# Mutations in a nanobody modelled against an aminopeptidase

The starting design was a 120-residue nanobody modelled against helices and loops of an aminopeptidase, possibly just one domain of it. All structures and binding effects described here were computed, and nothing was measured.

Target sequence: MRKDKKQIIGEEISDESIKLFLGVEPADDTPPSLHKLIKAYRGLRIDDFERFLTFFREAGYDLDARDAKGNDFVALVADQRQAAPYIEALQAAKGA

Starting nanobody: EVQLVESGGGVVQPGGSLRLSCAASGFTFSDYNMSWVRQAPGKGPEWVSSILDDSQIKLYADSVKGRFTISRDNSKNTLYLQMNSLRPEDTALYYCAKEKEGGTFGLDYSSQGTLVTVSS

Backbone model:
Amino acid sequence: MRKDKKQIIGEEISDESIKLFLGVEPADDTPPSLHKLIKAYRGLRIDDFERFLTFFREAGYDLDARDAKGNDFVALVADQRQAAPYIEALQAAKGA
Amino acid sequence: EVQLVESGGGVVQPGGSLRLSCAASGFTFSDYNMSWVRQAPGKGPEWVSSILDDSQIKLYADSVKGRFTISRDNSKNTLYLQMNSLRPEDTALYYCAKEKEGGTFGLDYSSQGTLVTVSS
């Protein structure tokens, strides 16, 4: 049975750890750039995701990648209530 | 109902090793990233380590990097933490934690945990 949730105080993770997310690869036909974005979205808190996006862009990956159905990152996460800050971060990275 | 049951804690001397296990049920374990969290006496909870659903990425707090190894066996719905070179400051109640619903970083955990005591 799950009890009360508690806020977890964690260390900022290293740049080295964040860059590991650049190396994940899809097992299917998902474009690698989109796959990396989704894995980072799920695996990083927002502050670390913003740092990830800097490395992502520096490595030349595609912020606008779409799957075979035409869905980009925003389309894939838009219905999730916690996604708004990550969508904002991604769009800010596009403008930079 | 999501259930996370930790085991493997105990009393060990400095420099010793322990392996923690977490048995998961009530959700599709292989779909979720998992983490270990610890809480030392009189302190707030502290993130220790995380592992992606497919094990491609393992993350560690700097204080445990090189000494602890997170792993998972999705066929057994079990999360592990191998703790080597244990120090008195590793003394804490250790919790297994599940990625929150909604696909972003966040953790749900129970108040149960497994106690690790490192002392001479």
């Amino acid at each position: 049975m799950r009890k009360d949730k508690k806020q977890i105080i964690g260390e900022e993770i290293s740049d080295e750890s964040i860059k590991l997310f650049l190396g994940v690869e899809p097992a299917d036909d998902t474009p690698p750039s989109l796959h990396k974005l989704i894995k980072a979205y799920r695996g990083l808190r927002i502050d670390d995701f913003e740092r990830f996006l800097t490395f992502f862009r520096e490595a030349g990956y595609d912020l606008d990648a779409r799957d075979a159905k035409g869905n980009d990152f925003v389309a894939l996460v838009a219905d999730q209530r916690q996604a708004a800050p990550y969508i904002e971060a991604l769009q800010a990275a596009k403008g930079a | 109902e999501v259930q996370l049951v930790e085991s493997g804690g105990g009393v060990v001397q400095p420099g010793g090793s322990l392996r923690l296990s977490c048995a998961a049920s009530g959700f599709t374990f292989s779909d979720y990233n998992m983490s270990w969290v610890r809480q030392a006496p009189g302190k707030g909870p502290e993130w220790v380590s995380s592992i992606l659903d497919d094990s491609q990425i393992k993350l560690y707090a700097d204080s445990v990097k090189g000494r602890f190894t997170i792993s998972r066996d999705n066929s057994k719905n079990t999360l592990y933490l191998q703790m080597n070179s244990l120090r008195p400051e590793d003394t804490a109640l250790y919790y297994c934690a599940k990625e929150k619903e909604g696909g972003t970083f966040g953790l749900d955990y129970s108040s149960q945990g497994t106690l690790v005591t490192v002392s001479s």

Numbering runs sequentially along each chain, not by an antibody scheme, and residues belong to the nanobody unless marked as the target's.

L52, I57 and L59 gathered around target F21, while D53, D54 and E99 formed salt bridges in the patch made by target K39 and R42. T104 and F105 lay across the region around target Y41 and L44, and L107 and Y109 covered target I8. Each candidate was built on and compared with the best design so far, called the template.

## Candidate 1: N33L+L59F

N33L+L59F was predicted to bind worse than the starting design. L33 sat against target G43, which asparagine had only grazed, and F59 reached target I13 as well as target S17 and F21. However, the nanobody shifted, costing P45 its backbone hydrogen bond to target I9 and W47 its contact with target I13. Those losses may have outweighed the added packing.

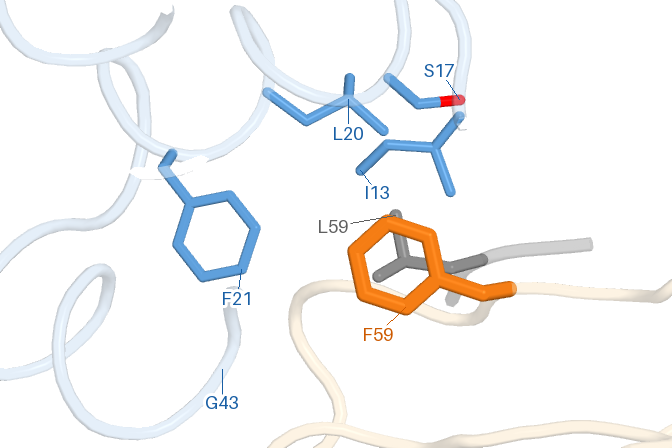
L59F near target I13, S17 and F21, with the old side chain gray, the new one orange and target residues blue. Throughout, dashed lines are the polar contacts of just the one model drawn; the text counts only contacts that most of the models share.

## Candidate 2: L52W+L59G

With L52W+L59G, predicted binding was far weaker. Both leucines had rested against target F21, and the variant could not be placed reliably. Crowding by tryptophan and a gap left by glycine are both plausible causes.

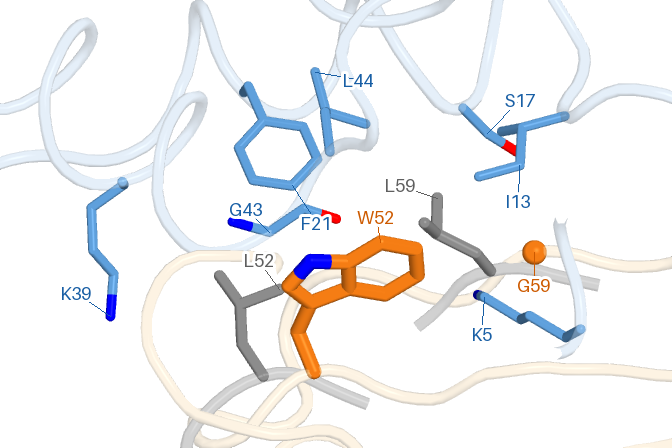
L52W+L59G with target residues including S17, F21 and K39.

## Candidate 3: Q56R+L59F

Q56R+L59F was predicted to be very harmful. Q56 had touched target V24 and hydrogen-bonded to the backbone of target E25, while L59 met target S17 and F21. No dependable arrangement emerged, so repulsion between R56 and nearby target K39 is only a guess.

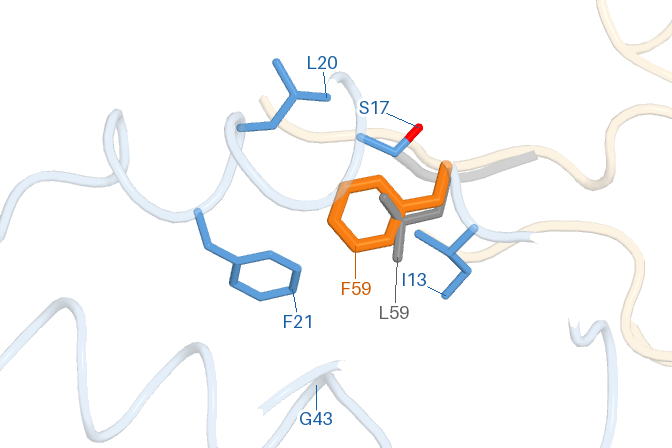
L59F beside target I13, S17, L20 and F21.

## Candidate 4: L59V+Y109R

Predicted affinity was lower for L59V+Y109R. The shorter V59 lost target F21 and only brushed target S17, and R109 found no stable partner where tyrosine had covered target I8. Either loss of hydrophobic contact could have been responsible.

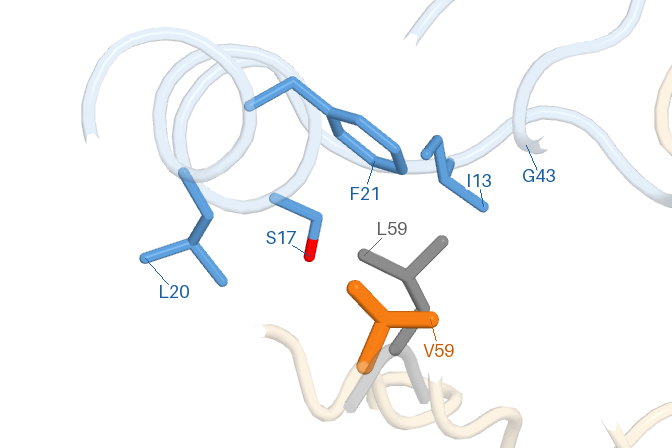
L59V with target residues including S17 and F21.

## Candidate 5: L52D+Q56E

L52D+Q56E was predicted to bind better and became the template. D52 traded leucine's contact with target F21 for a salt bridge to target K39. E56 kept glutamine's contacts with target V24 and E25 and also paired with that lysine. Elsewhere, S63 gained hydrogen bonds to target E11. Extra negative charge around the lysine probably helped, though neither mutation was tested alone.

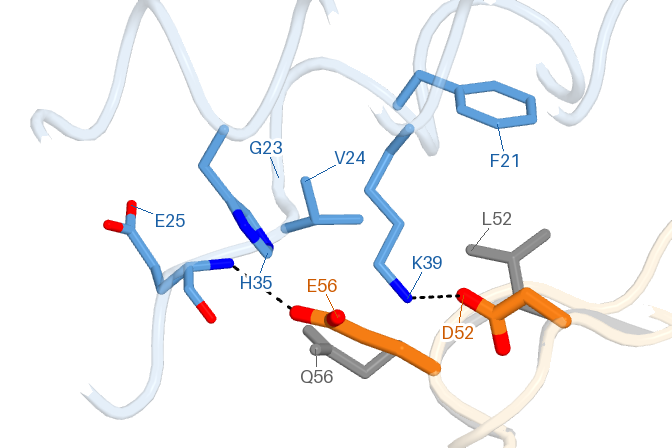
L52D+Q56E near target F21, V24, E25 and K39.

## Candidate 6: D31N+L107H

D31N+L107H weakened predicted binding relative to the new template. N31 retained the hydrogen bond from its backbone to target R42. H107, however, left target I8 and merely skimmed target D4 and K6. E101 gained a salt bridge to target R42, but S63 and K65 lost hydrogen bonds. The more polar residue at 107 seems the likelier cause.

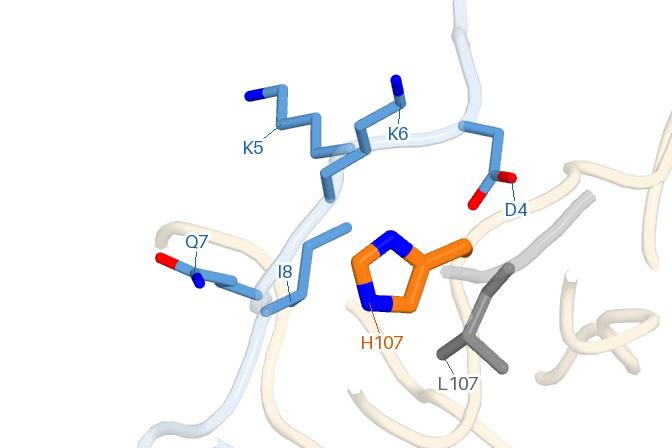
L107H beside the target stretch from D4 to I8.

## Candidate 7: I57L+L59S

For I57L+L59S, predicted affinity was much lower. I57 had lain against target F21 and V24, and L59 against target S17 and F21. The variant gave no trustworthy complex. A small polar serine would presumably cover this surface poorly, and the altered branching at 57 may also have mattered.

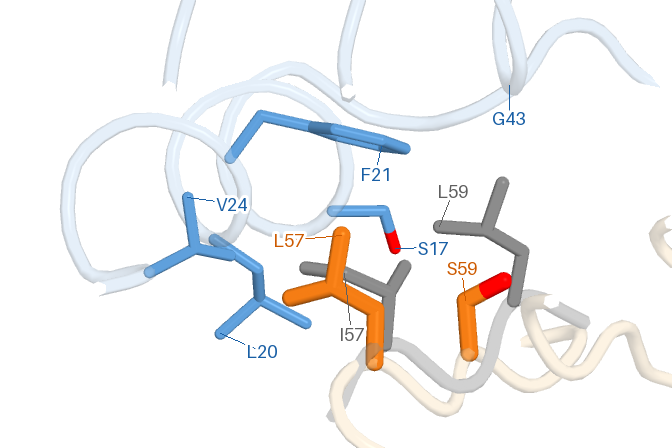
I57L+L59S with target S17, L20, F21 and V24.

## Candidate 8: N33S

N33S alone was predicted to bind far worse. N33 had made only glancing contact with target R42 and G43, yet with serine there the nanobody's placement became uncertain. The contacts do not explain so large an effect.

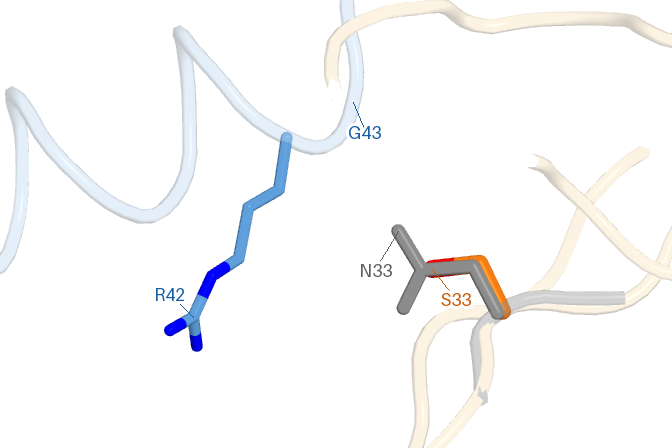
N33S next to target R42 and G43.

## Candidate 9: T104P+L107F

T104P+L107F was predicted to be helpful, and both mutations joined the template. P104 gave up threonine's hydrogen bond to the backbone of target Y41 but nestled against target Y41, Q82 and Y86. Neighbouring F105 gained a backbone hydrogen bond to target Y41, and F107 took over leucine's contact with target I8. Proline may have steadied the loop, or the larger ring may have covered the isoleucine better.

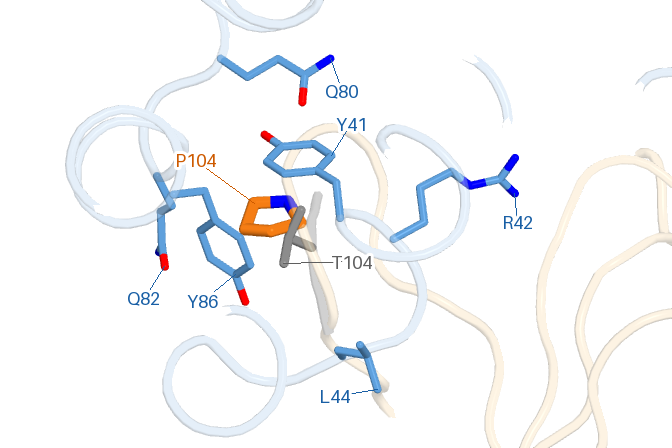
T104P among target residues including Y41, Q82 and Y86.

## Candidate 10: N33D+Y109D

Predicted binding was weaker with N33D+Y109D. D33 formed a salt bridge to target R42, but D31 and E99 lost their bonds to that arginine. D109 paired with target K3, whereas tyrosine had covered target I8. The new charge pairs apparently did not repay what they displaced.

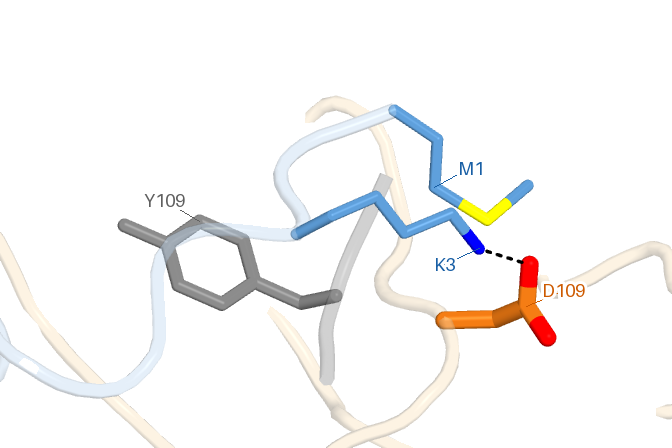
Y109D near target M1 and K3, with the old nanobody overlaid on the new pose.

## Candidate 11: E56T+I57W

E56T+I57W sharply lowered predicted affinity. T56 still touched target V24 but lacked the salt bridge to target K39 and the hydrogen bond to target E25. W57 stayed on target F21 while exchanging target L20 and V24 for target K39 and G43. F105 also lost its hold on target Y41, G43 and L44, suggesting that the disturbance spread across the interface.

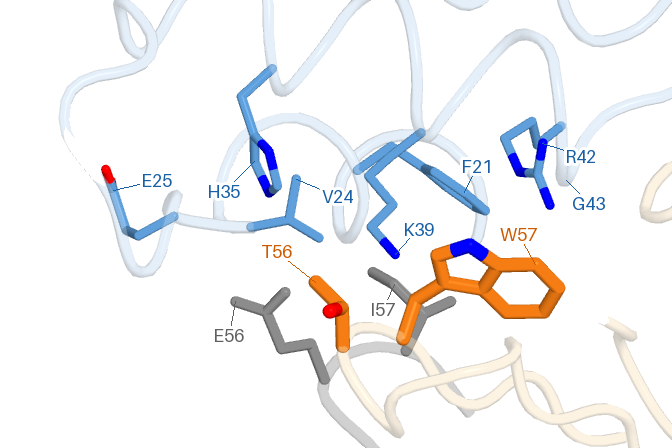
E56T+I57W with target F21, V24, E25, K39 and G43.

## Candidate 12: P104R+D108S

P104R+D108S was predicted to bind much worse. R104 kept target Y41 and Y86 but lost target Q82, and S108 only grazed target D4 where aspartate had leaned on target K5. F105 again lost its backbone hydrogen bond and much of its packing. That fits a role for proline in shaping the loop, although D108S may have contributed.

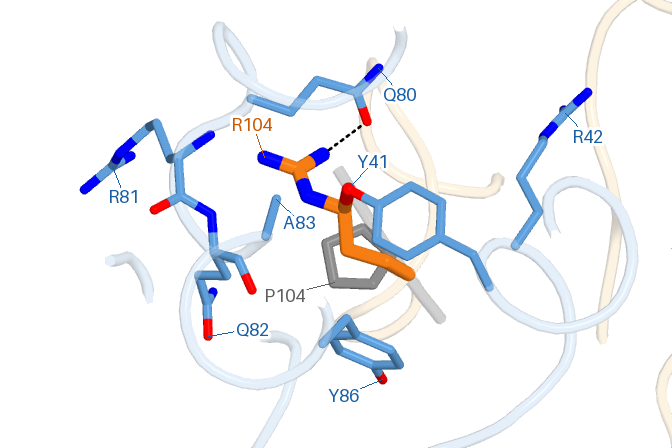
P104R near target Y41, Q82 and Y86.

## Candidate 13: I57N+F107Y

I57N+F107Y left predicted binding far weaker. I57 had covered target L20, F21 and V24, and F107 had covered target I8. Both mutations brought polar groups to greasy surfaces, which is a plausible cause, but there was no reliable structure to inspect.

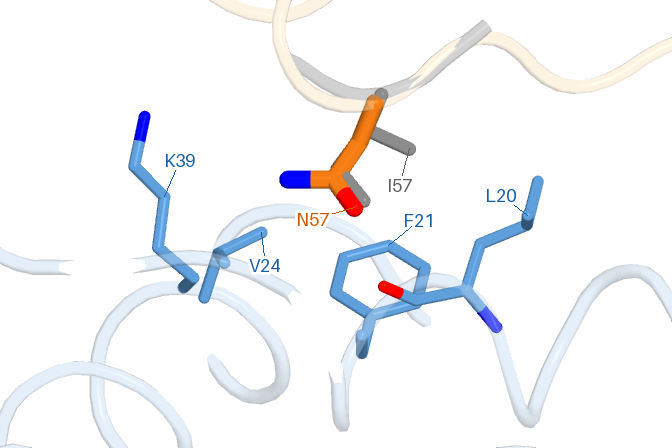
I57N beside target L20, F21, V24 and K39, with the variant overlaid on the template's pose.

## Candidate 14: D52I+G103T

D52I+G103T was predicted to be strongly harmful. I52 replaced the salt bridge to target K39 with a faint touch on target F21. T103 made no lasting contact, whereas glycine's backbone had hydrogen-bonded to target Q80. P104 slid from target Y41 onto target G43, L44 and R45, so the loop may have tolerated a branched residue at 103 poorly.

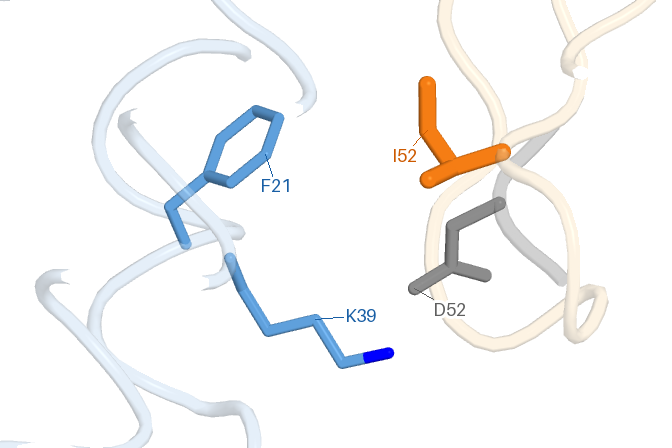
D52I with target F21 and K39.

## Candidate 15: D52Y+E56N

Predicted affinity fell steeply with D52Y+E56N. Y52 lay against target F21, K39 and G43 and hydrogen-bonded to the target backbone, while N56 had no consistent partner. Both positions lost their salt bridges to target K39, and tyrosine's new contacts seemingly could not compensate.

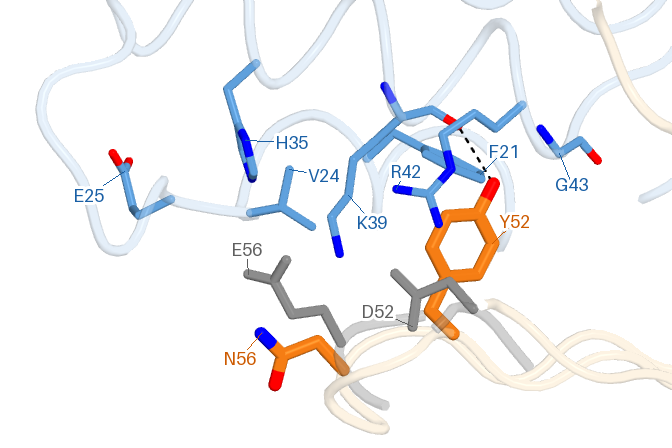
D52Y+E56N near target F21, V24, K39 and G43.

## Candidate 16: I57M+F105E

With I57M+F105E, the nanobody was predicted to bind far worse. M57 preserved the contacts with target L20, F21 and V24. E105 hydrogen-bonded to target Y86 but lost phenylalanine's seat on target G43, L44 and R45, along with the backbone bond to target Y41. This points to F105E without isolating it.

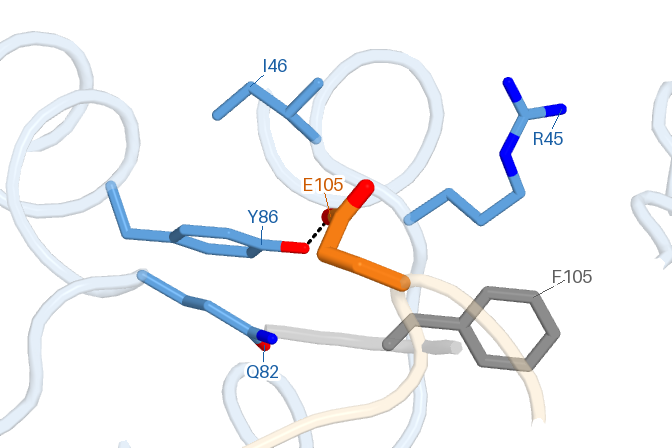
F105E near target R45, Q82 and Y86, with the old nanobody overlaid on the new pose.

## Candidate 17: N33F

N33F strengthened predicted binding and was carried into the template. The ring settled against target K39, R42 and G43, where asparagine had hardly reached. Aromatic rings can lie along lysine and arginine side chains, and this packing evidently outweighed the loss of hydrogen bonds from W47 to target I9 and from K65 to target S17.

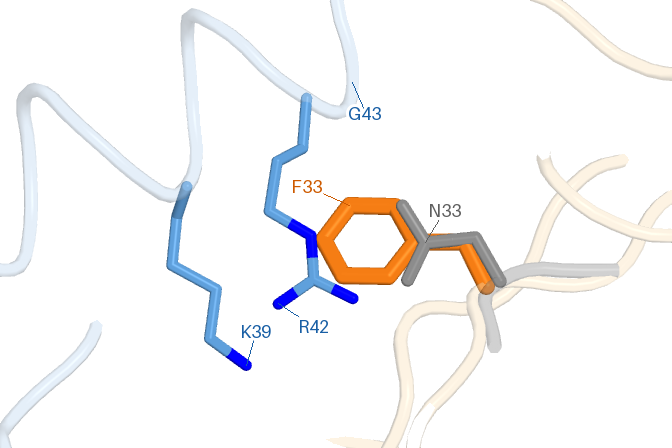
N33F beside target K39, R42 and G43.

## Candidate 18: F107N

F107N made predicted binding much weaker. N107 lost target I8 and found no steady replacement. The nanobody shifted, and although D53 gained a salt bridge to target R42, E99 lost its own and G103 let go of target Q80. As a lone mutation, it suggests that hydrophobic contact at 107 helped anchor the whole arrangement.

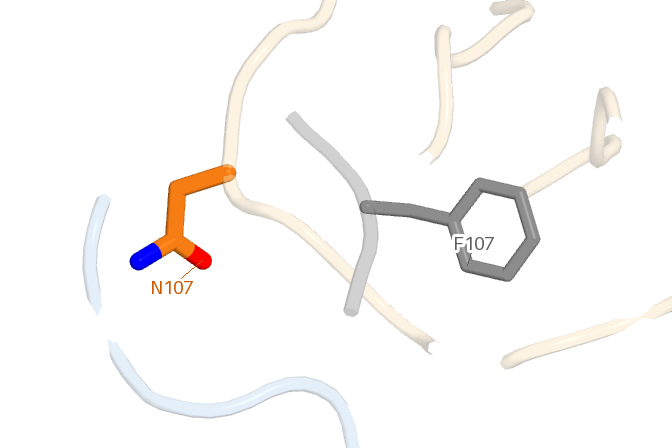
F107N with the old nanobody overlaid on the new pose and no target residue close enough to draw.

## The resulting design and what the target favors

The best design was candidate 17, carrying N33F+L52D+Q56E+T104P+L107F. It was predicted to bind far better than the start, with a confidently modelled interface.

Final sequence: EVQLVESGGGVVQPGGSLRLSCAASGFTFSDYFMSWVRQAPGKGPEWVSSIDDDSEIKLYADSVKGRFTISRDNSKNTLYLQMNSLRPEDTALYYCAKEKEGGPFGFDYSSQGTLVTVSS

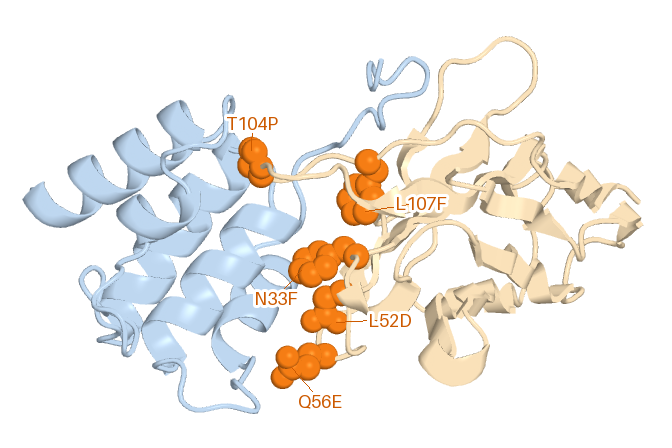
The final complex, with the target pale blue, the nanobody pale orange and side chains that differ from the start as orange spheres.

The predictions favor acidic side chains at 52, 53, 54 and 56 around target K39, with E99 facing target R42. At 33 they favor phenylalanine, as serine alone fared much worse, and leucine and aspartate appeared only in losing pairs.

Around that charged patch, they favor hydrophobic contact: I57 and L59 over target F21, F105 over target G43, L44 and R45, and a nonpolar residue such as F107 on target I8. The preferred loop had glycine at 103 and proline at 104. Outside positions 33 and 107, these preferences rest on paired mutations or on modelled contacts alone.

The predictions argue against neutralizing the acids at 52 and 56, reshaping the side chains at 57 and 59, placing polar residues at 105 or 107, and adding salt bridges that displace existing contacts.